# Mutational analysis of a nanobody designed against Pseudomonas immunity protein 22

The nanobody covered a largely acidic surface of immunity protein 22 from Pseudomonas, made up of a strand, neighbouring loops and parts of nearby helices. Aspartates and glutamates there were interspersed with aromatic rings and accessible backbone groups.

The target sequence, possibly a single domain of the protein, was: MGLIKSVSIWVANTNWEESTLREVMNPAYSEDGDFLGSEFTNAFSLGFVDDDSIEADKVKLTKSLSEAIDGFSYDVDIFADIKQKNISSPIHEIDTLALVYDYKFSGAPLTNSIRHKQFFFLGNFEYRE

The starting nanobody (VHH) sequence was: EVQLVESGGGLVQTGDSLRLSCAASGSLDNVRNMAWFRQAPGKQRELVARVSRTGRTEYADFAKVRFTISRDTAKQTVYLQMSSLRPEDTAVYYCAVRNLFGTYWGQGTQVTVSS

Folding the sequences together gives this model.
């Protein structure tokens, strides 16, 4: 039996190229090696997040949460919990996801703008490792 | 367009180790993850292990202890290190790459584990 953990998920319709998303997600460090955050982590005040705890990618534009989440780590568990909690997307169509694994976001702020595109917090969901 | 070539399969004995390799070529920008699946005769193809762009791994329950997935982004290659092999691990092992446009599959490599 594995451990139950939380993943925090954000959705957006950015119409960005993949390279733009990579810049947004890329953490900065000081000359002394201190974590300065990424545009994404700073927009939601996440603090330090280990690089290997984040999955963020462009997806084919879709109205469907199941289609959007398909292919991300623990996608089966995540979608089952989305259905259990009866969560619907806060936006009509999704082309961008960011997932922070082993993390439970406070929910504040619910939305923020990054390079003039709104990212929306979808929720915290459980998965089993 | 992504092309995948698996190698490293073969006939081994129970308890042996084996390392599978998958060389990826083509349009490898925007790869979300790389993975290994397997399909035994008469069974559905099942996930063995997956590794994200940033190195995050996911394993099937049967693989958690005995198998390790790793990725060499410089060589565009994904590996599956298999140890303590058992006859029930006998299957065709498939490499997969997921990007924005979908999932691409290799031709598969046969792994046969004898008692």
């Amino acid at each position: 039996m594995g451990l139950i953990k939380s993943v925090s998920i954000w959705v957006a319709n950015t119409n960005w190229e993949e390279s733009t998303l990579r810049e947004v997600m890329n953490p900065a460090y000081s000359e002394d090696g201190d974590f300065l955050g990424s545009e994404f982590t700073n927009a939601f005040s996440l603090g330090f997040v280990d690089d290997d705890s984040i999955e963020a990618d462009k997806v084919k534009l879709t109205k469907s949460l199941s289609e959007a989440i398909d292919g991300f780590s623990y996608d089966v568990d995540i979608f089952a919990d989305i259905k259990q909690k009866n969560i619907s997307s806060p936006i009509h169509e999704i082309d961008t996801l960011a997932l922070v694994y082993d993390y439970k976001f406070s929910g504040a702020p619910l939305t923020n703008s990054i390079r003039h595109k709104q990212f929306f917090f979808l929720g915290n969901f459980e998965y089993r490792e | 367009e992504v092309q995948l070539v698996e190698s490293g399969g073969g006939l081994v004995q129970t308890g042996d180790s084996l390392r599978l390799s998958c060389a990826a070529s083509g349009s490898l920008d925007n790869v979300r993850n790389m993975a290994w699946f397997r399909q035994a005769p008469g069974k559905q193809r099942e996930l063995v292990a997956r590794v994200s762009r940033t190195g995050r791994t996911e394993y099937a329950d049967f693989a958690k202890v005995r198998f390790t997935i790793s990725r060499d982004t410089a060589k565009q290659t994904v590996y599956l290190q298999m140890s303590s092999l058992r006859p029930e691990d006998t299957a065709v092992y498939y490499c997969a790459v997921r990007n924005l446009f979908g999932t691409y599959w290799g031709q598969g490599t046969q792994v046969t584990v004898s008692s």

Residues were numbered sequentially along each chain, not by an antibody scheme. All structures were predicted, and every verdict on binding was computed from them rather than measured. Each mutant was compared with its parent, the best design up to that point.

## 1. R53M

R53M, in CDR2, underperformed in silico. The parent's Arg53 formed salt bridges with target Glu18 and Asp57, although it also lay near the like-charged target Arg22. The mutant could not be placed reliably on the target. Methionine is long but neutral, so the result suggested that the salt bridges outweighed any repulsion.

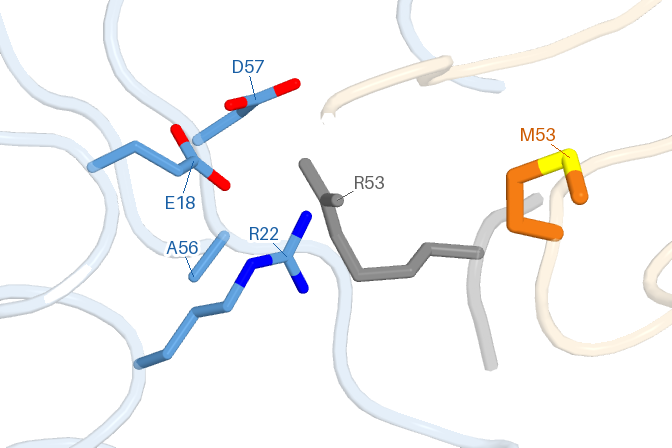
R53M near target Glu18, Arg22, Ala56 and Asp57, with the old side chain in gray, the new one in orange and target residues in blue. The close-ups each come from a single predicted structure, whose polar contacts are dashed; only those that persist from model to model count as bonds in the text.

## 2. R56F+E58M

The CDR2 mutant R56F+E58M was expected to be a much weaker binder. Arg56 had hydrogen-bonded to the target's Asp52 backbone and Tyr127, rested against Tyr101 and paired with Glu129. Binder Glu58 had lain against target Ser73 and Tyr74, hydrogen-bonding to the latter's backbone. No dependable binding mode emerged. Both hydrophobic replacements gave up polar chemistry, but their effects could not be separated.

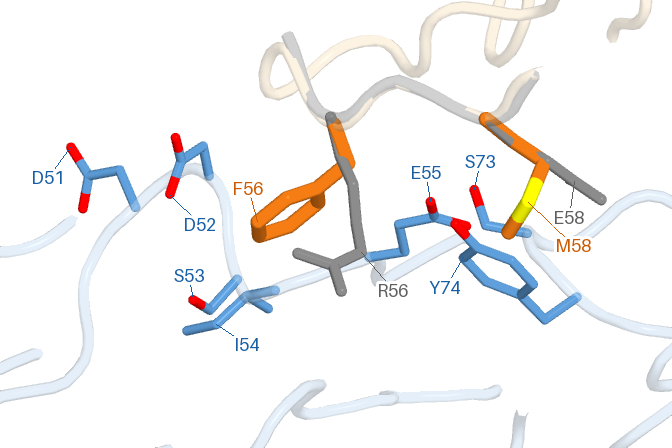
R56F+E58M laid onto the parent's pose, with target Asp51 to Glu55, Ser73 and Tyr74.

## 3. S52R

The predicted effect of S52R was negative. Ser52 of CDR2 had sat against target Glu55, and the mutant's placement was uncertain. Although arginine could in principle pair with that glutamate, there may have been too little room for it.

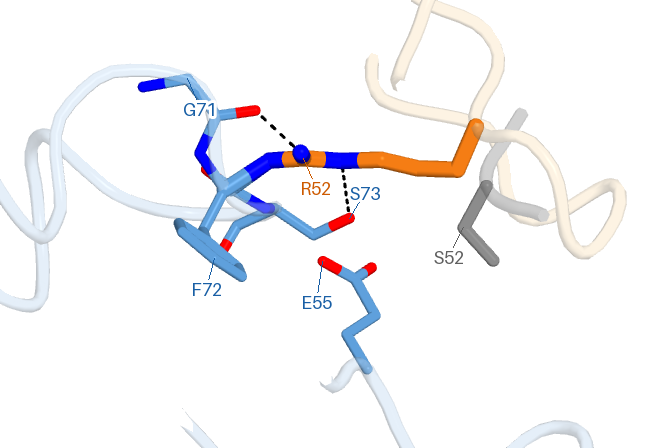
S52R near target Glu55, Gly71, Phe72 and Ser73.

## 4. T54S+R98K

T54S+R98K outperformed its parent in silico and was carried forward. In CDR2, Thr54 had hydrogen-bonded to the backbone of target Asp51 and Ile54, whereas Ser54 only grazed that region. In CDR3, Lys98 kept the arginine's salt bridge with target Asp70 and lost its backbone hydrogen bond, lying instead against Asp70 and Gly71. These contacts did not readily explain the gain, and neither mutation could be credited alone.

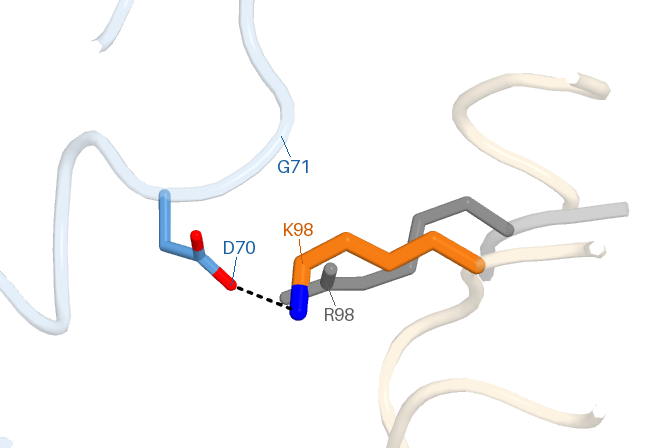
R98K beside target Asp70 and Gly71.

## 5. R32G

Predicted affinity was far lower for R32G. Arg32 of CDR1 had hydrogen-bonded to the backbone of target Lys58 and Asp70 while leaning on Phe72. With glycine, the complex could not be modelled with confidence. Removing the side chain probably cost a link between the target's strand and the adjacent loop.

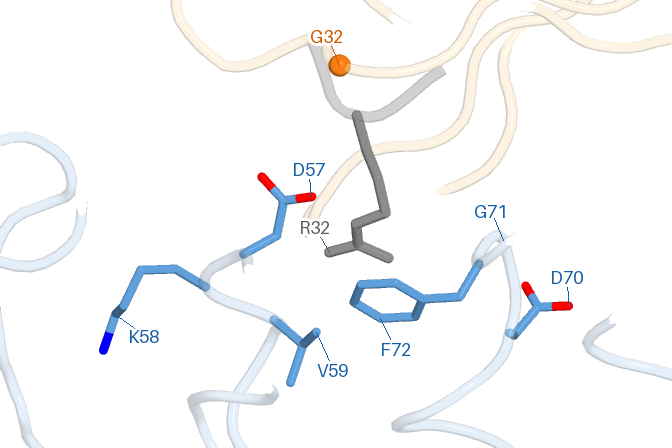
R32G laid onto the parent's pose, with target Asp57 to Val59 and Asp70 to Phe72.

## 6. R32Y+R56K

R32Y+R56K was computed to be strongly unfavorable, and its orientation on the target was unresolved. Tyrosine offered a ring near target Phe72 but lacked the guanidinium group with which Arg32 could engage the Lys58 and Asp70 backbone. Lysine kept a positive charge, yet might not have reproduced the contacts of Arg56 with target Asp52, Ser73, Tyr101 and Glu129. Either mutation, or both, could have been responsible.

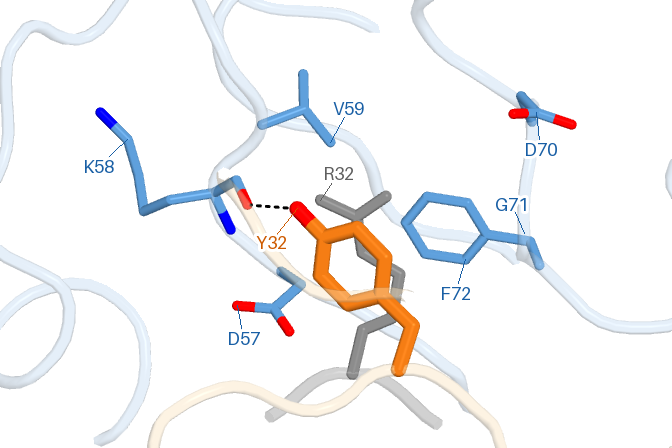
R32Y near target Asp57 to Val59 and Asp70 to Phe72.

## 7. E58Y

E58Y underperformed by a wide margin in silico. Binder Glu58 had contacted target Ser73 and Tyr74 and hydrogen-bonded to the Tyr74 backbone, despite the nearby negative charge of Asp75. Tyrosine removed that charge conflict but gave no reliable complex. The fit and hydrogen bonding of glutamate therefore appeared to matter more than the repulsion.

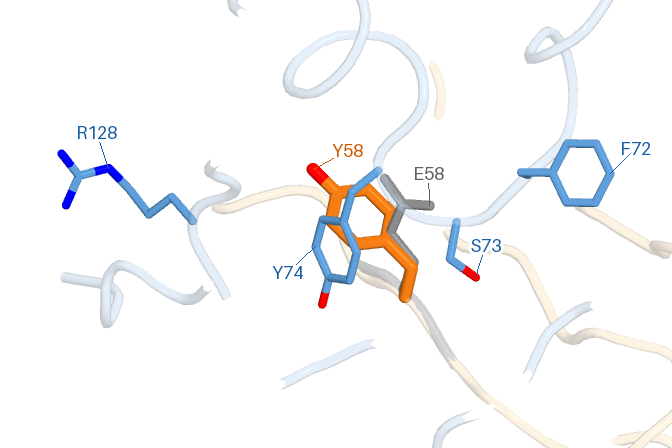
E58Y laid onto the parent's pose, with target Phe72, Ser73, Tyr74 and Arg128.

## 8. K98D

For K98D, the predicted effect was strongly negative. Lys98 had lain against target Asp70 and Gly71 and formed a salt bridge with the former. The mutant's position on the target was left in doubt, plausibly because charge reversal turned attraction to Asp70 into repulsion.

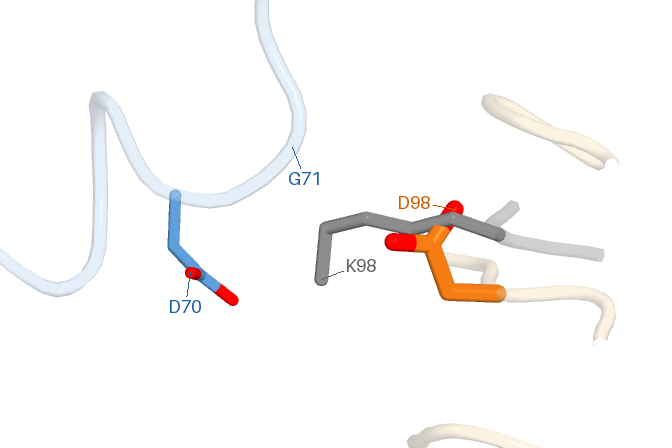
K98D beside target Asp70 and Gly71.

## 9. L100Y

The CDR3 mutant L100Y was expected to be a stronger binder and became the parent. In the preceding parent, Leu100 had touched target Lys58 and Val59, and tyrosine extended this contact to Lys60. A broad ring can lie along the aliphatic portions of lysine side chains, which may have accounted for the gain.

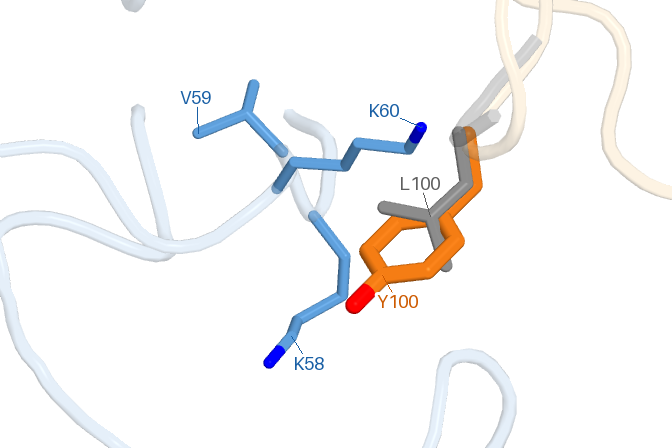
L100Y against target Lys58, Val59 and Lys60.

## 10. R32I

R32I was computed to be unfavorable. Isoleucine preserved contact with target Asp57 and Phe72. However, it lost the salt bridge that Arg32 made with Asp57 in this parent, along with the hydrogen bonds to the Lys58 and Asp70 backbone. Together with the glycine mutant, this suggested that nonpolar contact supplied only part of the arginine's contribution.

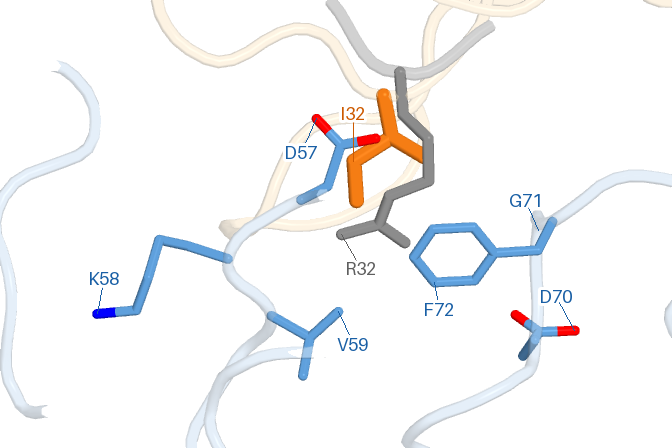
R32I near target Asp57 to Val59 and Asp70 to Phe72.

## 11. Y100I

Y100I lowered the predicted affinity. Isoleucine still met target Lys58 and Val59 but, unlike tyrosine, fell short of Lys60. This mirrored the comparison with leucine and supported the inference that a larger, aromatic side chain suited the patch.

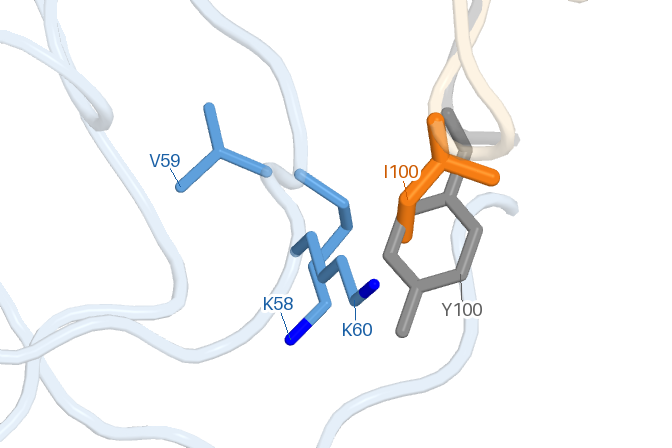
Y100I against target Lys58, Val59 and Lys60.

## 12. R56D

R56D was expected to bind far more weakly. Arg56 had paired with target Glu129, hydrogen-bonded to the Asp52 backbone and rested against Ser73 and Tyr101. No trustworthy arrangement was obtained with aspartate, which was probably both too short for these contacts and repelled by the surrounding acidic residues.

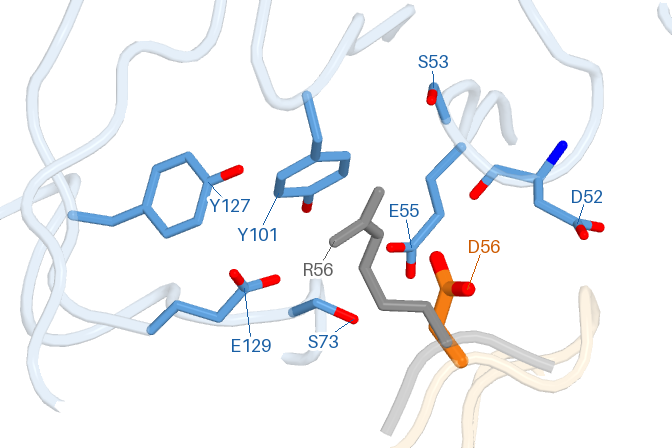
R56D near target Asp52, Ser53, Glu55, Ser73, Tyr101, Tyr127 and Glu129.

## 13. S52A

The predicted effect of S52A was positive, and the mutation was retained. Alanine stayed against target Glu55 but gave up the hydrogen bond that Ser52 made to it in the parent. Binder Arg56 also lost contact with target Ser73. These losses did not explain the improvement, although the contrast with S52R was consistent with a tight site where a small side chain sufficed.

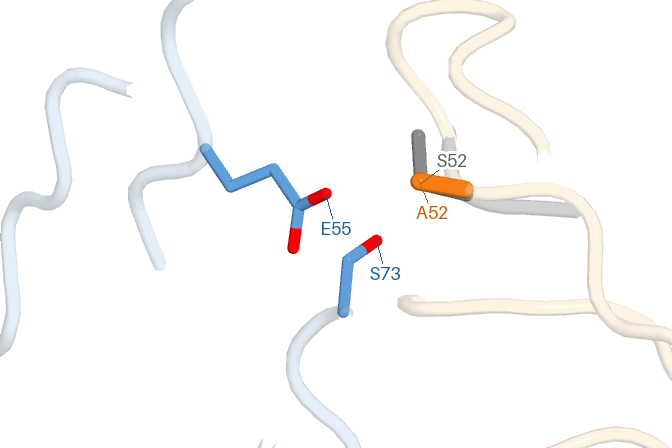
S52A beside target Glu55 and Ser73.

## 14. N33S+K98R

N33S+K98R markedly underperformed in silico. Asn33 of CDR1 had hydrogen-bonded to the backbone of target Gly71, which the shorter serine only brushed. Arg98 kept the salt bridge with target Asp70 but lacked the lysine's contact with Gly71, and binder Arg32 lost its contact there too. A looser hold on Gly71 was thus a plausible cause, though it could not be assigned to either mutation.

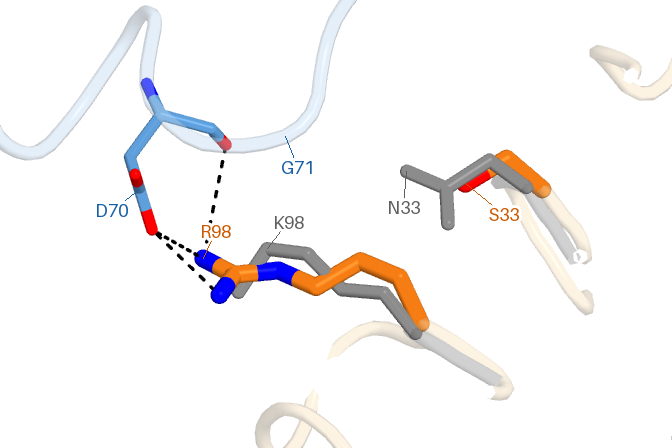
N33S+K98R near target Asp70 and Gly71.

## 15. R50Y+R53K

Predicted affinity fell sharply with the CDR2 mutant R50Y+R53K. Arg50 had hydrogen-bonded to the target's Phe72 backbone and paired with Asp75. Arg53 had bridged target Glu18 and Asp57 and hydrogen-bonded to the Ala56 backbone. The mutant could not be positioned convincingly. Tyrosine removed a charge and lysine offered fewer hydrogen-bond donors, so both may have contributed.

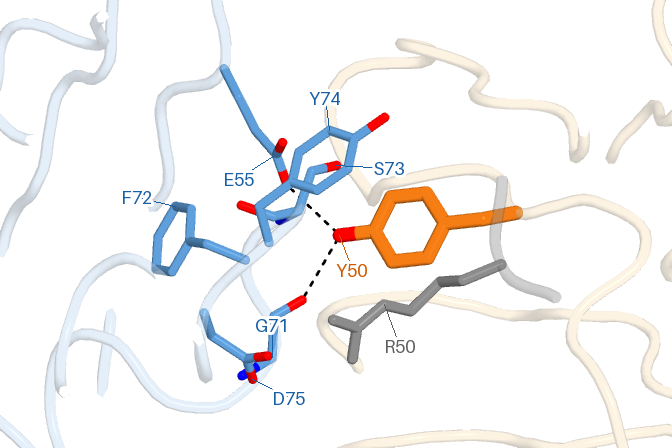
R50Y near target Glu55 and Gly71 to Asp75.

## The final design and the preferences of the target

The best design was mutant 13, carrying S52A+T54S+R98K+L100Y. It far outperformed the starting nanobody in silico, although its interface was predicted with only moderate confidence.

Its sequence was: EVQLVESGGGLVQTGDSLRLSCAASGSLDNVRNMAWFRQAPGKQRELVARVARSGRTEYADFAKVRFTISRDTAKQTVYLQMSSLRPEDTAVYYCAVKNYFGTYWGQGTQVTVSS

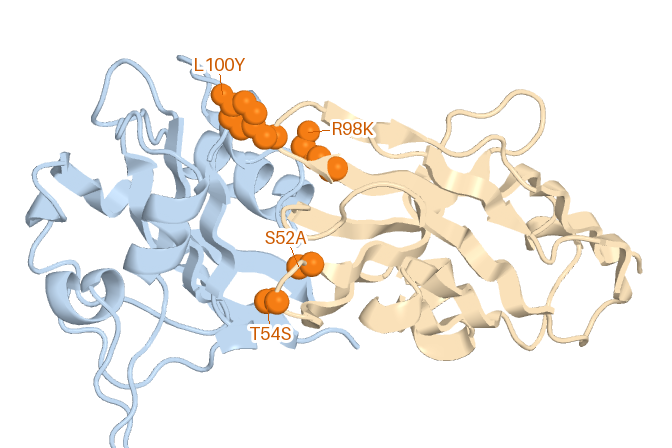
The final complex, with the target in pale blue, the binder in pale orange and side chains differing from the start as orange spheres.

The predictions favored long, positively charged binder side chains facing the target's acidic residues: Arg32 at Asp57, Arg53 at Glu18 and Asp57, Arg56 at Glu129, and Lys98 at Asp70. Arg50 at Asp75 fitted this pattern but was never mutated alone. Hydrogen bonds to the target backbone also appeared valuable, notably from binder Arg32 and Glu58, and possibly Asn33. Tyrosine was preferred at binder position 100, along target Lys58 to Lys60, and alanine at position 52, against target Glu55. Ser54 was tested only alongside Lys98.

The predictions disfavored acidic residues at binder positions 56 and 98, neutral replacements for Arg32 and Arg53, bulk at position 52, tyrosine at 58 and smaller aliphatic side chains at 100.